The target was the DUF4174 domain-containing protein from Rhodobacterales.

Target sequence: MATQKQYLNFLKGFLFLIGVCLANFTPIANATENNFIKVDKNTDLEIYEWTHRPVVIFANSDKDPNFISQLEFLSKDIEALQERDIIVLIDTDPKLSSSLRKKLRPHGFAFVLIGKDGQVKLRKPSPWNIREIARVIDKMPIRQQEIARKKQEKRD

Starting minibinder sequence: MTFIEKIEAIIEELTKIFKKMQKALKKSDNPKKFRSVFVDFSDSFKEIHRGLRAIKAAGLEDTPEAKELFRKAKELIQLARDLYSEVMKKIAAQ

Predicted starting complex, target first:
Amino acid sequence: MATQKQYLNFLKGFLFLIGVCLANFTPIANATENNFIKVDKNTDLEIYEWTHRPVVIFANSDKDPNFISQLEFLSKDIEALQERDIIVLIDTDPKLSSSLRKKLRPHGFAFVLIGKDGQVKLRKPSPWNIREIARVIDKMPIRQQEIARKKQEKRD
Amino acid sequence: MTFIEKIEAIIEELTKIFKKMQKALKKSDNPKKFRSVFVDFSDSFKEIHRGLRAIKAAGLEDTPEAKELFRKAKELIQLARDLYSEVMKKIAAQ
């Protein structure tokens, strides 16, 4: 019967192997990452699972005052977004009938916070500032492990 | 080996590891030790996602090889979701 320590040691070996394999990928993957992405019809949350925390912003128009405010609030602190692996997905055209709209079914303006585990964590009909969103994220178990890992790395 | 094949090999190895972890979790009396794994693999998923985006940027997303790769990535993501759910359920049961 394998122990947790044996599996964790195997994971360390696996992380080394990933590093070796990825080192053989030439620099095609070095494109600059944008934290704000306008969705298309087929945009899918699955590619963000375990890598990012999507904040999906829905509005009926890019002229919606709530959309404008929400975008401004998130734009003011890019470091807070990046620290928490937040990716902002923007859907201001209901006529697109995007896969995200079919899945999340918004009414008017809404934002939806999705965890790294792919689950909806928060859904609100009005804009929130980055401090409010960060407070919800910082209580998540994976986020608490991220903070603990970072704190340990600084002391080591 | 093609770029797609290299990404596929990484996804397949990680899938094997998660399946072994799923079995180990069923026998474990200390599920809390499995929580940090999801931080350990976050960087691995970021590298996989970066590779998948590169395939799309190169215009290769509709090839049979890329479609199969995306299917395998979806399977891996679902396996990680199931494992995380089981870890958290076992922790709550203590």

All structures were computed, as was every verdict on whether a substitution strengthened, weakened or maintained binding; nothing was measured.

## Round 1: R81Y

R81Y, in the binder's third helix, gave a far poorer predicted binder than the starting design, which remained the incumbent. Arg81 had formed a salt bridge with the target's Glu49. The variant could not be placed reliably on the target, so its contacts were unknown, but a neutral ring could not have kept that charge pairing.

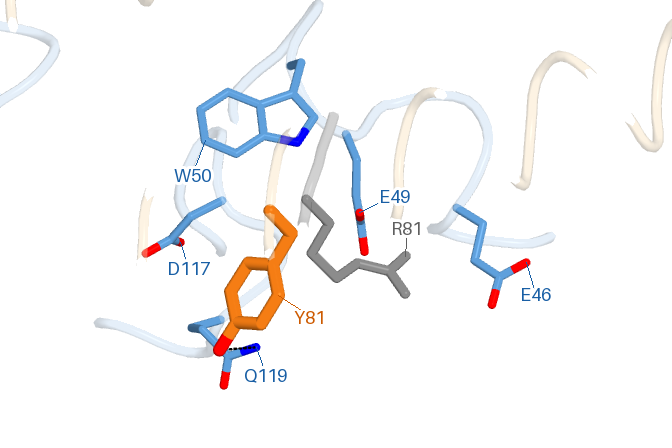
R81Y, with the old side chain in gray, the new one in orange, and target residues including Glu46, Glu49 and Trp50 in blue. Each close-up shows one of several predicted models, with close polar atoms joined by dashes; a bond that most other predictions lack is treated as absent in the text.

## Round 2: V39Y

The second-helix substitution V39Y also made a much poorer predicted binder and was dropped. Val39 had nestled against Gln145, Glu146 and Arg149 on a target helix. No trustworthy pose emerged with tyrosine, whose ring may have been too large for a site that suited a compact side chain.

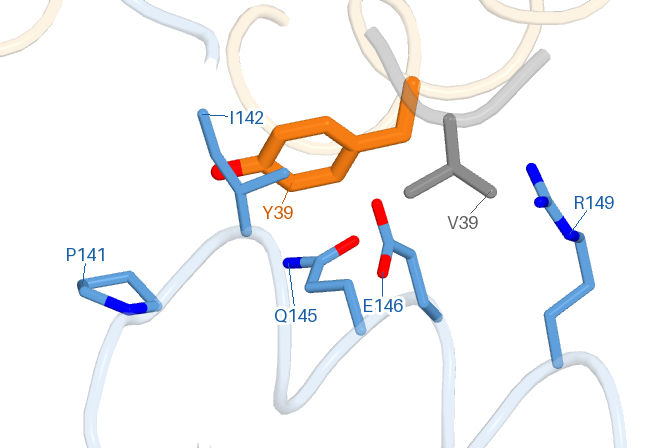
V39Y beside target residues including Gln145, Glu146 and Arg149.

## Round 3: A54E

With A54E, in the second helix, predicted binding was about the same, and the incumbent stayed. Glutamate lay against the target's loop residue Ile28, as alanine had. The binder shifted, losing contacts that included the hydrogen bond from its Ser28 to target Gln4, while its Arg81 gained packing against target Glu49. These changes may have roughly cancelled.

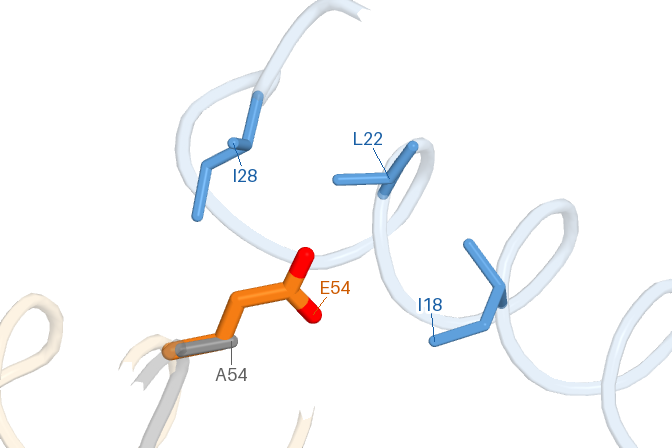
A54E near target Ile18, Leu22 and Ile28, with the old binder laid onto the new pose.

## Round 4: Y84L

A far poorer predicted binder came from Y84L, in the third helix, and it was discarded. Tyr84 had spanned the target's Trp50, Asp117 and Ile142, residues distant in sequence but gathered at one surface. The leucine variant had no dependable pose; plausibly, a shorter aliphatic side chain could not cover what the broad ring had.

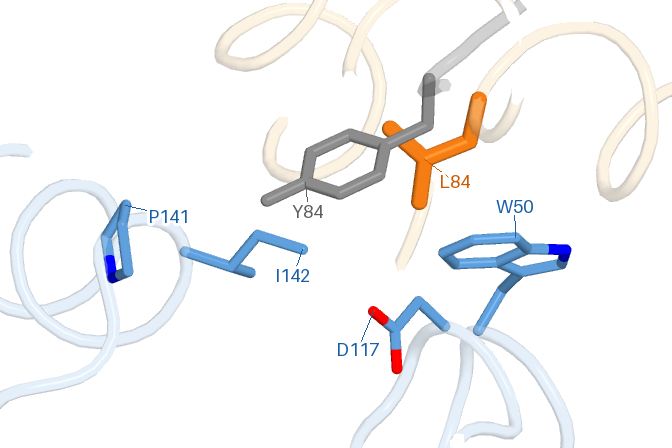
Y84L with target Trp50, Asp117, Pro141 and Ile142.

## Round 5: D40I

D40I, in the second helix, was a poorer predicted binder and was not kept. It exchanged a salt bridge to the target's Arg149 for hydrophobic contact with target Leu11. Elsewhere, binder Met21 reached target Tyr7, but contacts with target Ala29 and Pro141 disappeared. The new packing apparently did not repay the lost charge pair.

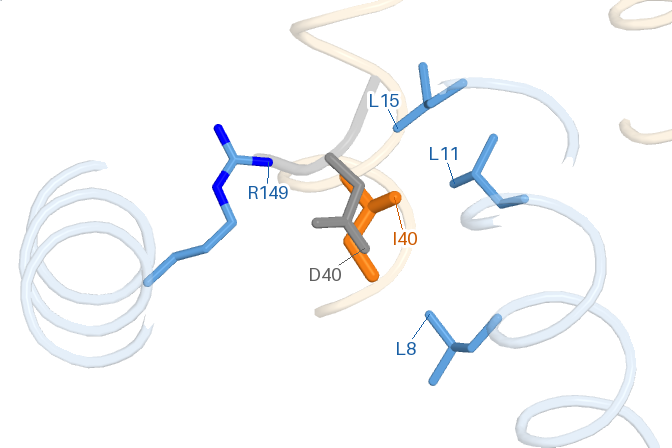
D40I with target Leu8, Leu11, Leu15 and Arg149.

## Round 6: R50K

R50K, also in the second helix, produced a comparable predicted binder and left the incumbent in place. Arginine had rested against the target's Ala29, which lysine only grazed. Binder Phe45 picked up target Thr51, and the hydrogen bond from binder Ser28 to target Gln4 was lost. The Ala29 contact seemed to count for little.

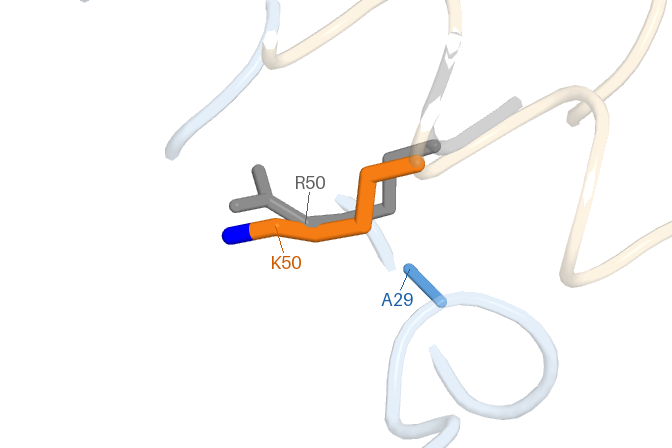
R50K beside target Ala29.

## Round 7: R81K

R81K made a poorer predicted binder and was set aside. Lysine preserved the salt bridge with target Glu49, and binder Asp43 gained one with target Arg149. However, packing was lost between binder Lys74 and target Glu46, and between binder Met88 and target Pro141. Taken with the larger penalty for tyrosine, this suggested that positive charge mattered here and that arginine's reach or flat guanidinium group added something more.

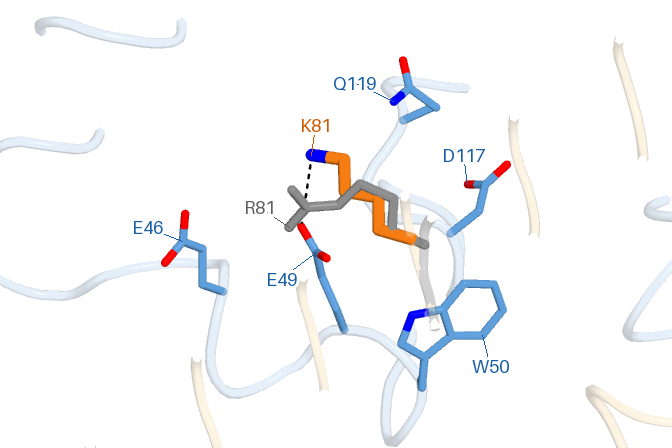
R81K among target residues including Glu46, Glu49 and Trp50.

## Round 8: K74H

K74H, in the third helix, yielded a better predicted binder and became the incumbent. Lysine had lain against the target's Glu46 and formed a salt bridge with it; histidine kept the packing and made a hydrogen bond instead. Binder Arg50 also let go of target Ala29. Since a salt bridge open to water can be worth little, a less flexible side chain may have held the glutamate at lower entropic cost.

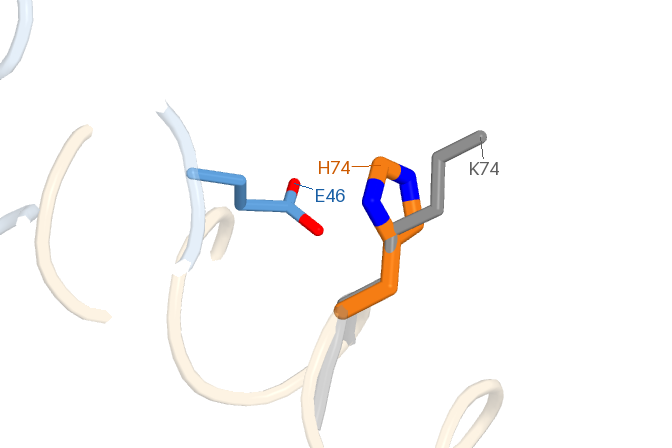
K74H beside target Glu46, with the old binder superposed on the new pose.

## Round 9: K46N

The second-helix substitution K46N made neither a better nor a poorer predicted binder and was not adopted. The pose moved, but asparagine met the target's Thr51 just as lysine had. The starting design's salt bridge from this lysine to target Asp85 was already absent in the incumbent, which may explain why the charge was dispensable.

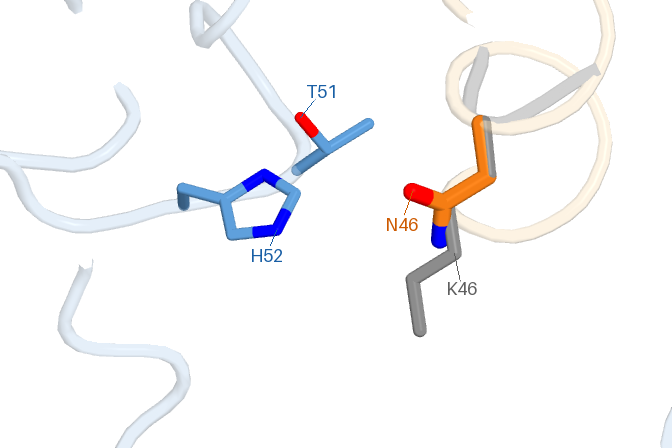
K46N with target Thr51 and His52, the old binder overlaid on the new pose.

## Round 10: L60Y

Predicted binding held about level with L60Y, in a binder loop, so the incumbent stood. Neither leucine nor tyrosine made persistent contact with the target. Although the pose shifted, the larger ring apparently found nothing to engage.

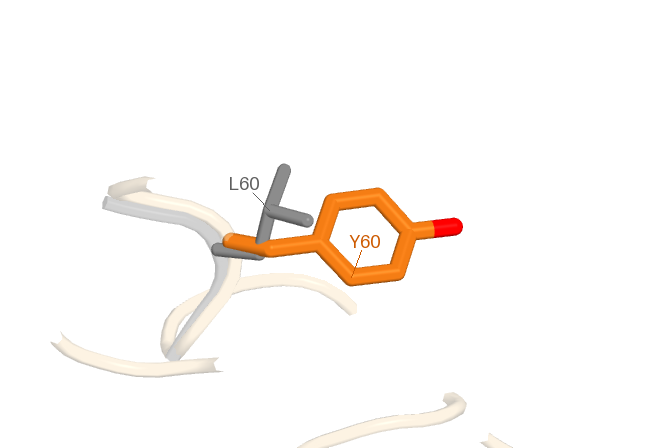
L60Y, with the old binder laid onto the new pose and no target residue near enough to draw.

## Round 11: L60A

L60A likewise gave a similar predicted binder and was not retained. Alanine, like leucine, had no lasting partner on the target. In a shifted pose, the binder's first-helix residues Glu13, Leu14 and Lys20 gained contacts with target Leu17, Phe14 and Phe10, respectively, without evident benefit. Side-chain size seemed unimportant at this loop position.

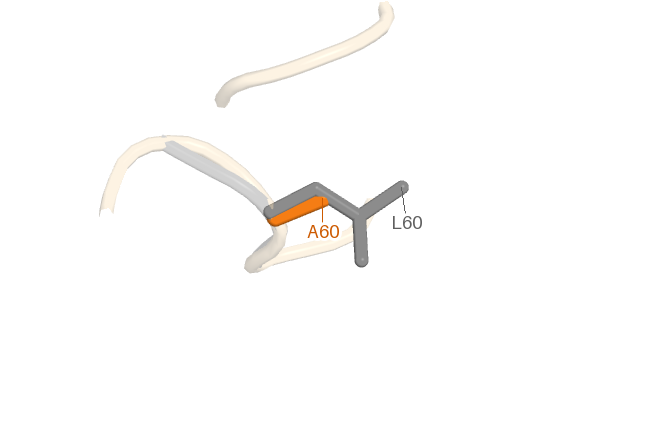
L60A, with the old binder superposed on the new pose and no target residue within drawing range.

## Round 12: A54V

A54V resulted in a poorer predicted binder and was rejected. In this incumbent Ala54 had no consistent target contact, and valine merely brushed target Ile28. The binder moved, its first helix gaining contacts with target Phe14, Cys21 and Phe25. These contacts did not explain the decline. Since the larger glutamate had been tolerated earlier, valine's β-branching, which is unfavorable in helices, was a likelier cause than size.

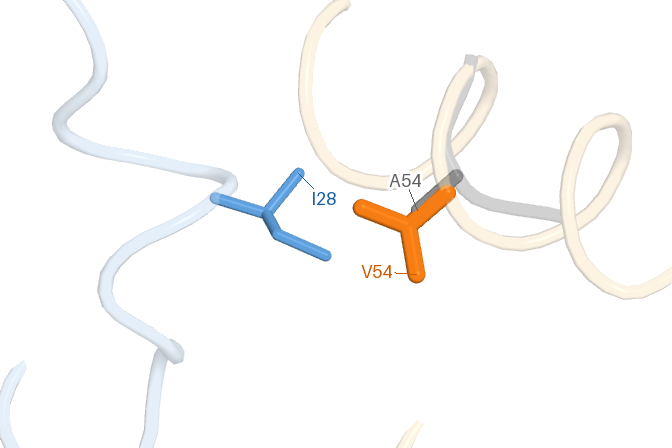
A54V near target Ile28, the old binder overlaid on the new pose.

## Round 13: V39Q

With V39Q the design was a far poorer predicted binder, and the incumbent was unchanged. Glutamine kept valine's contact with target Arg149 but lost those with Gln145 and Glu146. Both replacements tried here were longer and more polar than valine, suggesting that this site needed a small hydrophobic group fitted against the aliphatic stems of the target's polar side chains.

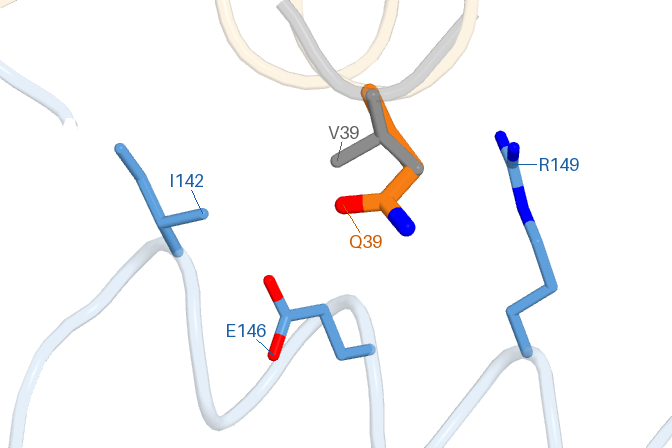
V39Q with target Ile142, Glu146 and Arg149, the old binder laid onto the new pose.

## Round 14: R35L

R35L, in the second helix, made a far better predicted binder and joined K74H in the incumbent. Leucine leaned on the target's Gln145, as arginine had, but the pose changed. Binder Phe38 now reached target Ile142, and binder Arg81 gained packing against target Glu49 and Trp50. A shorter, uncharged side chain may have let the binder settle more snugly against this target helix, with benefits extending beyond the substituted position.

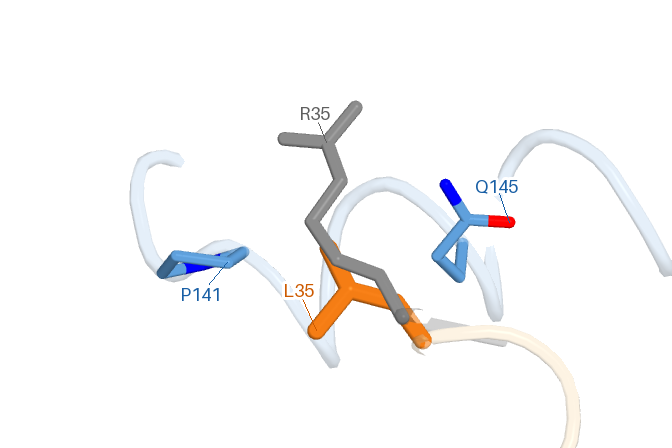
R35L with target Pro141 and Gln145, the old binder superposed on the new pose.

## Round 15: L35H

L35H was a much poorer predicted binder, so leucine stayed. Histidine contacted the target's Pro141 and Ile142 in place of Gln145. As the pose shifted, binder Phe38, Val39 and Arg81 lost their packing against target Ile142, Arg149 and Glu49, respectively. With arginine and histidine both ranking well below leucine, an aliphatic side chain here appeared best able to support the surrounding contacts.

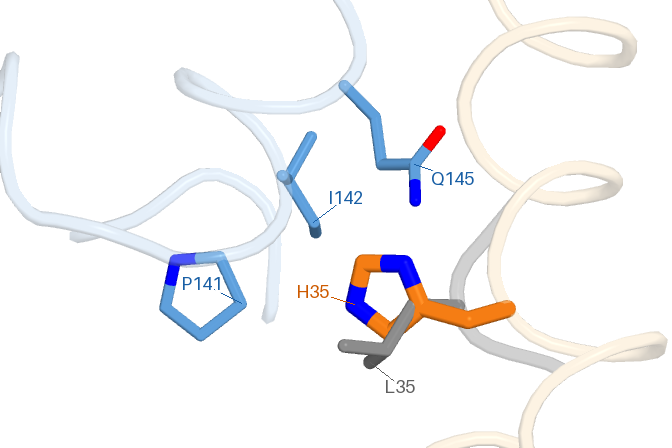
L35H beside target Pro141, Ile142 and Gln145.

## Round 16: R53L

The second-helix substitution R53L gave a better predicted binder and was carried forward. Arginine had made no stable contact, whereas leucine sat against the target's Ile47. A turn away, binder His49 gained target Tyr48 and His52, and binder Ile77 formed a backbone hydrogen bond to target Trp50. Binder Arg81 lost its packing against target Glu49 but kept the salt bridge. The new hydrophobic contact probably helped seat the binder along this stretch of the target.

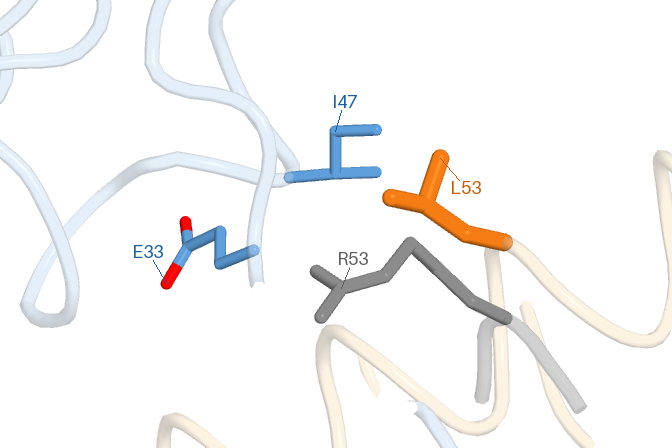
R53L with target Glu33 and Ile47.

## Round 17: I17T

I17T, in the first helix, left predicted binding essentially unchanged and was not taken up. Isoleucine had touched the target's Phe14; threonine held no regular contact, and the pose shifted. That this hydrophobic contact could be given up so cheaply suggested it contributed little.

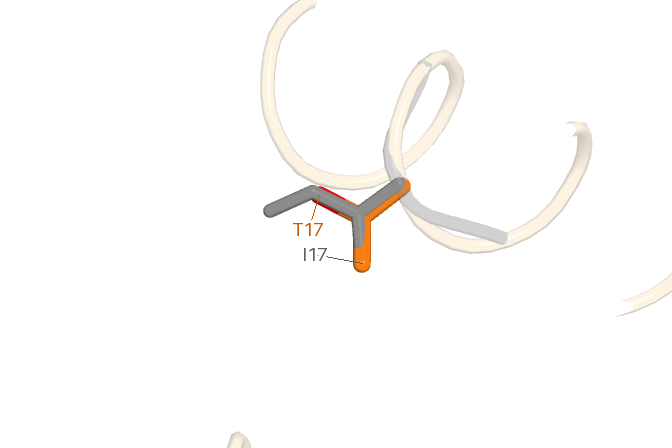
I17T, with the old binder overlaid on the new pose and no target residue close enough to show.

## The final design and the target's preferences

The best design overall carried R35L, R53L and K74H. It was a far better predicted binder than the start, with a confidently modelled interface.

Final sequence: MTFIEKIEAIIEELTKIFKKMQKALKKSDNPKKFLSVFVDFSDSFKEIHRGLLAIKAAGLEDTPEAKELFRKAHELIQLARDLYSEVMKKIAAQ

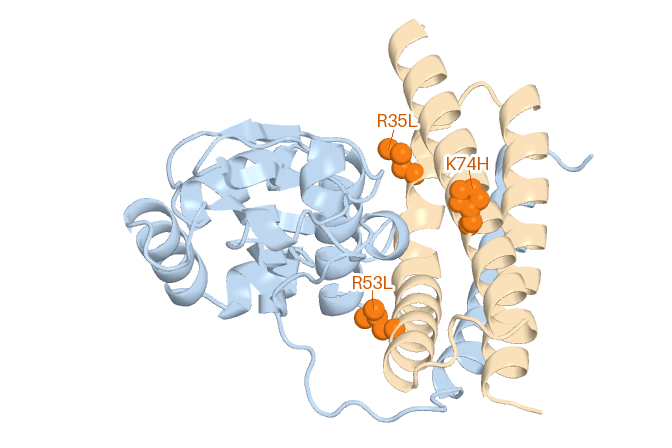
The whole final complex, with the target in pale blue, the binder in pale orange, and the side chains changed by R35L, R53L and K74H as orange spheres.

The predictions favored a binder whose second and third helices gripped two parts of the target: the stretch from Glu46 to His52, and the helix from Pro141 to Arg149. In the final model, binder Phe38, Phe45, Ile77, Ala80 and Tyr84 surrounded target Trp50, with Phe38 and Tyr84 also reaching target Ile142. Of that cluster only Tyr84 was varied, and its aromatic side chain was strongly preferred to leucine.

Around this center, the predictions favored aliphatic side chains on the binder: leucine at 35 against target Gln145, compact valine at 39 against the same helix, and leucine at 53 against target Ile47. The preferred polar partners were arginine at 81 for target Glu49, aspartate at 40 for target Arg149, and histidine at 74 for target Glu46. Binder positions 17, 46, 50 and 60 tolerated the substitutions tried.

The choices to avoid in the binder, by these predictions, were larger or more polar residues at 39, arginine or histidine at 35, valine at 54, loss of the ring at 84 or the charge at 40, and replacement of Arg81, even by lysine.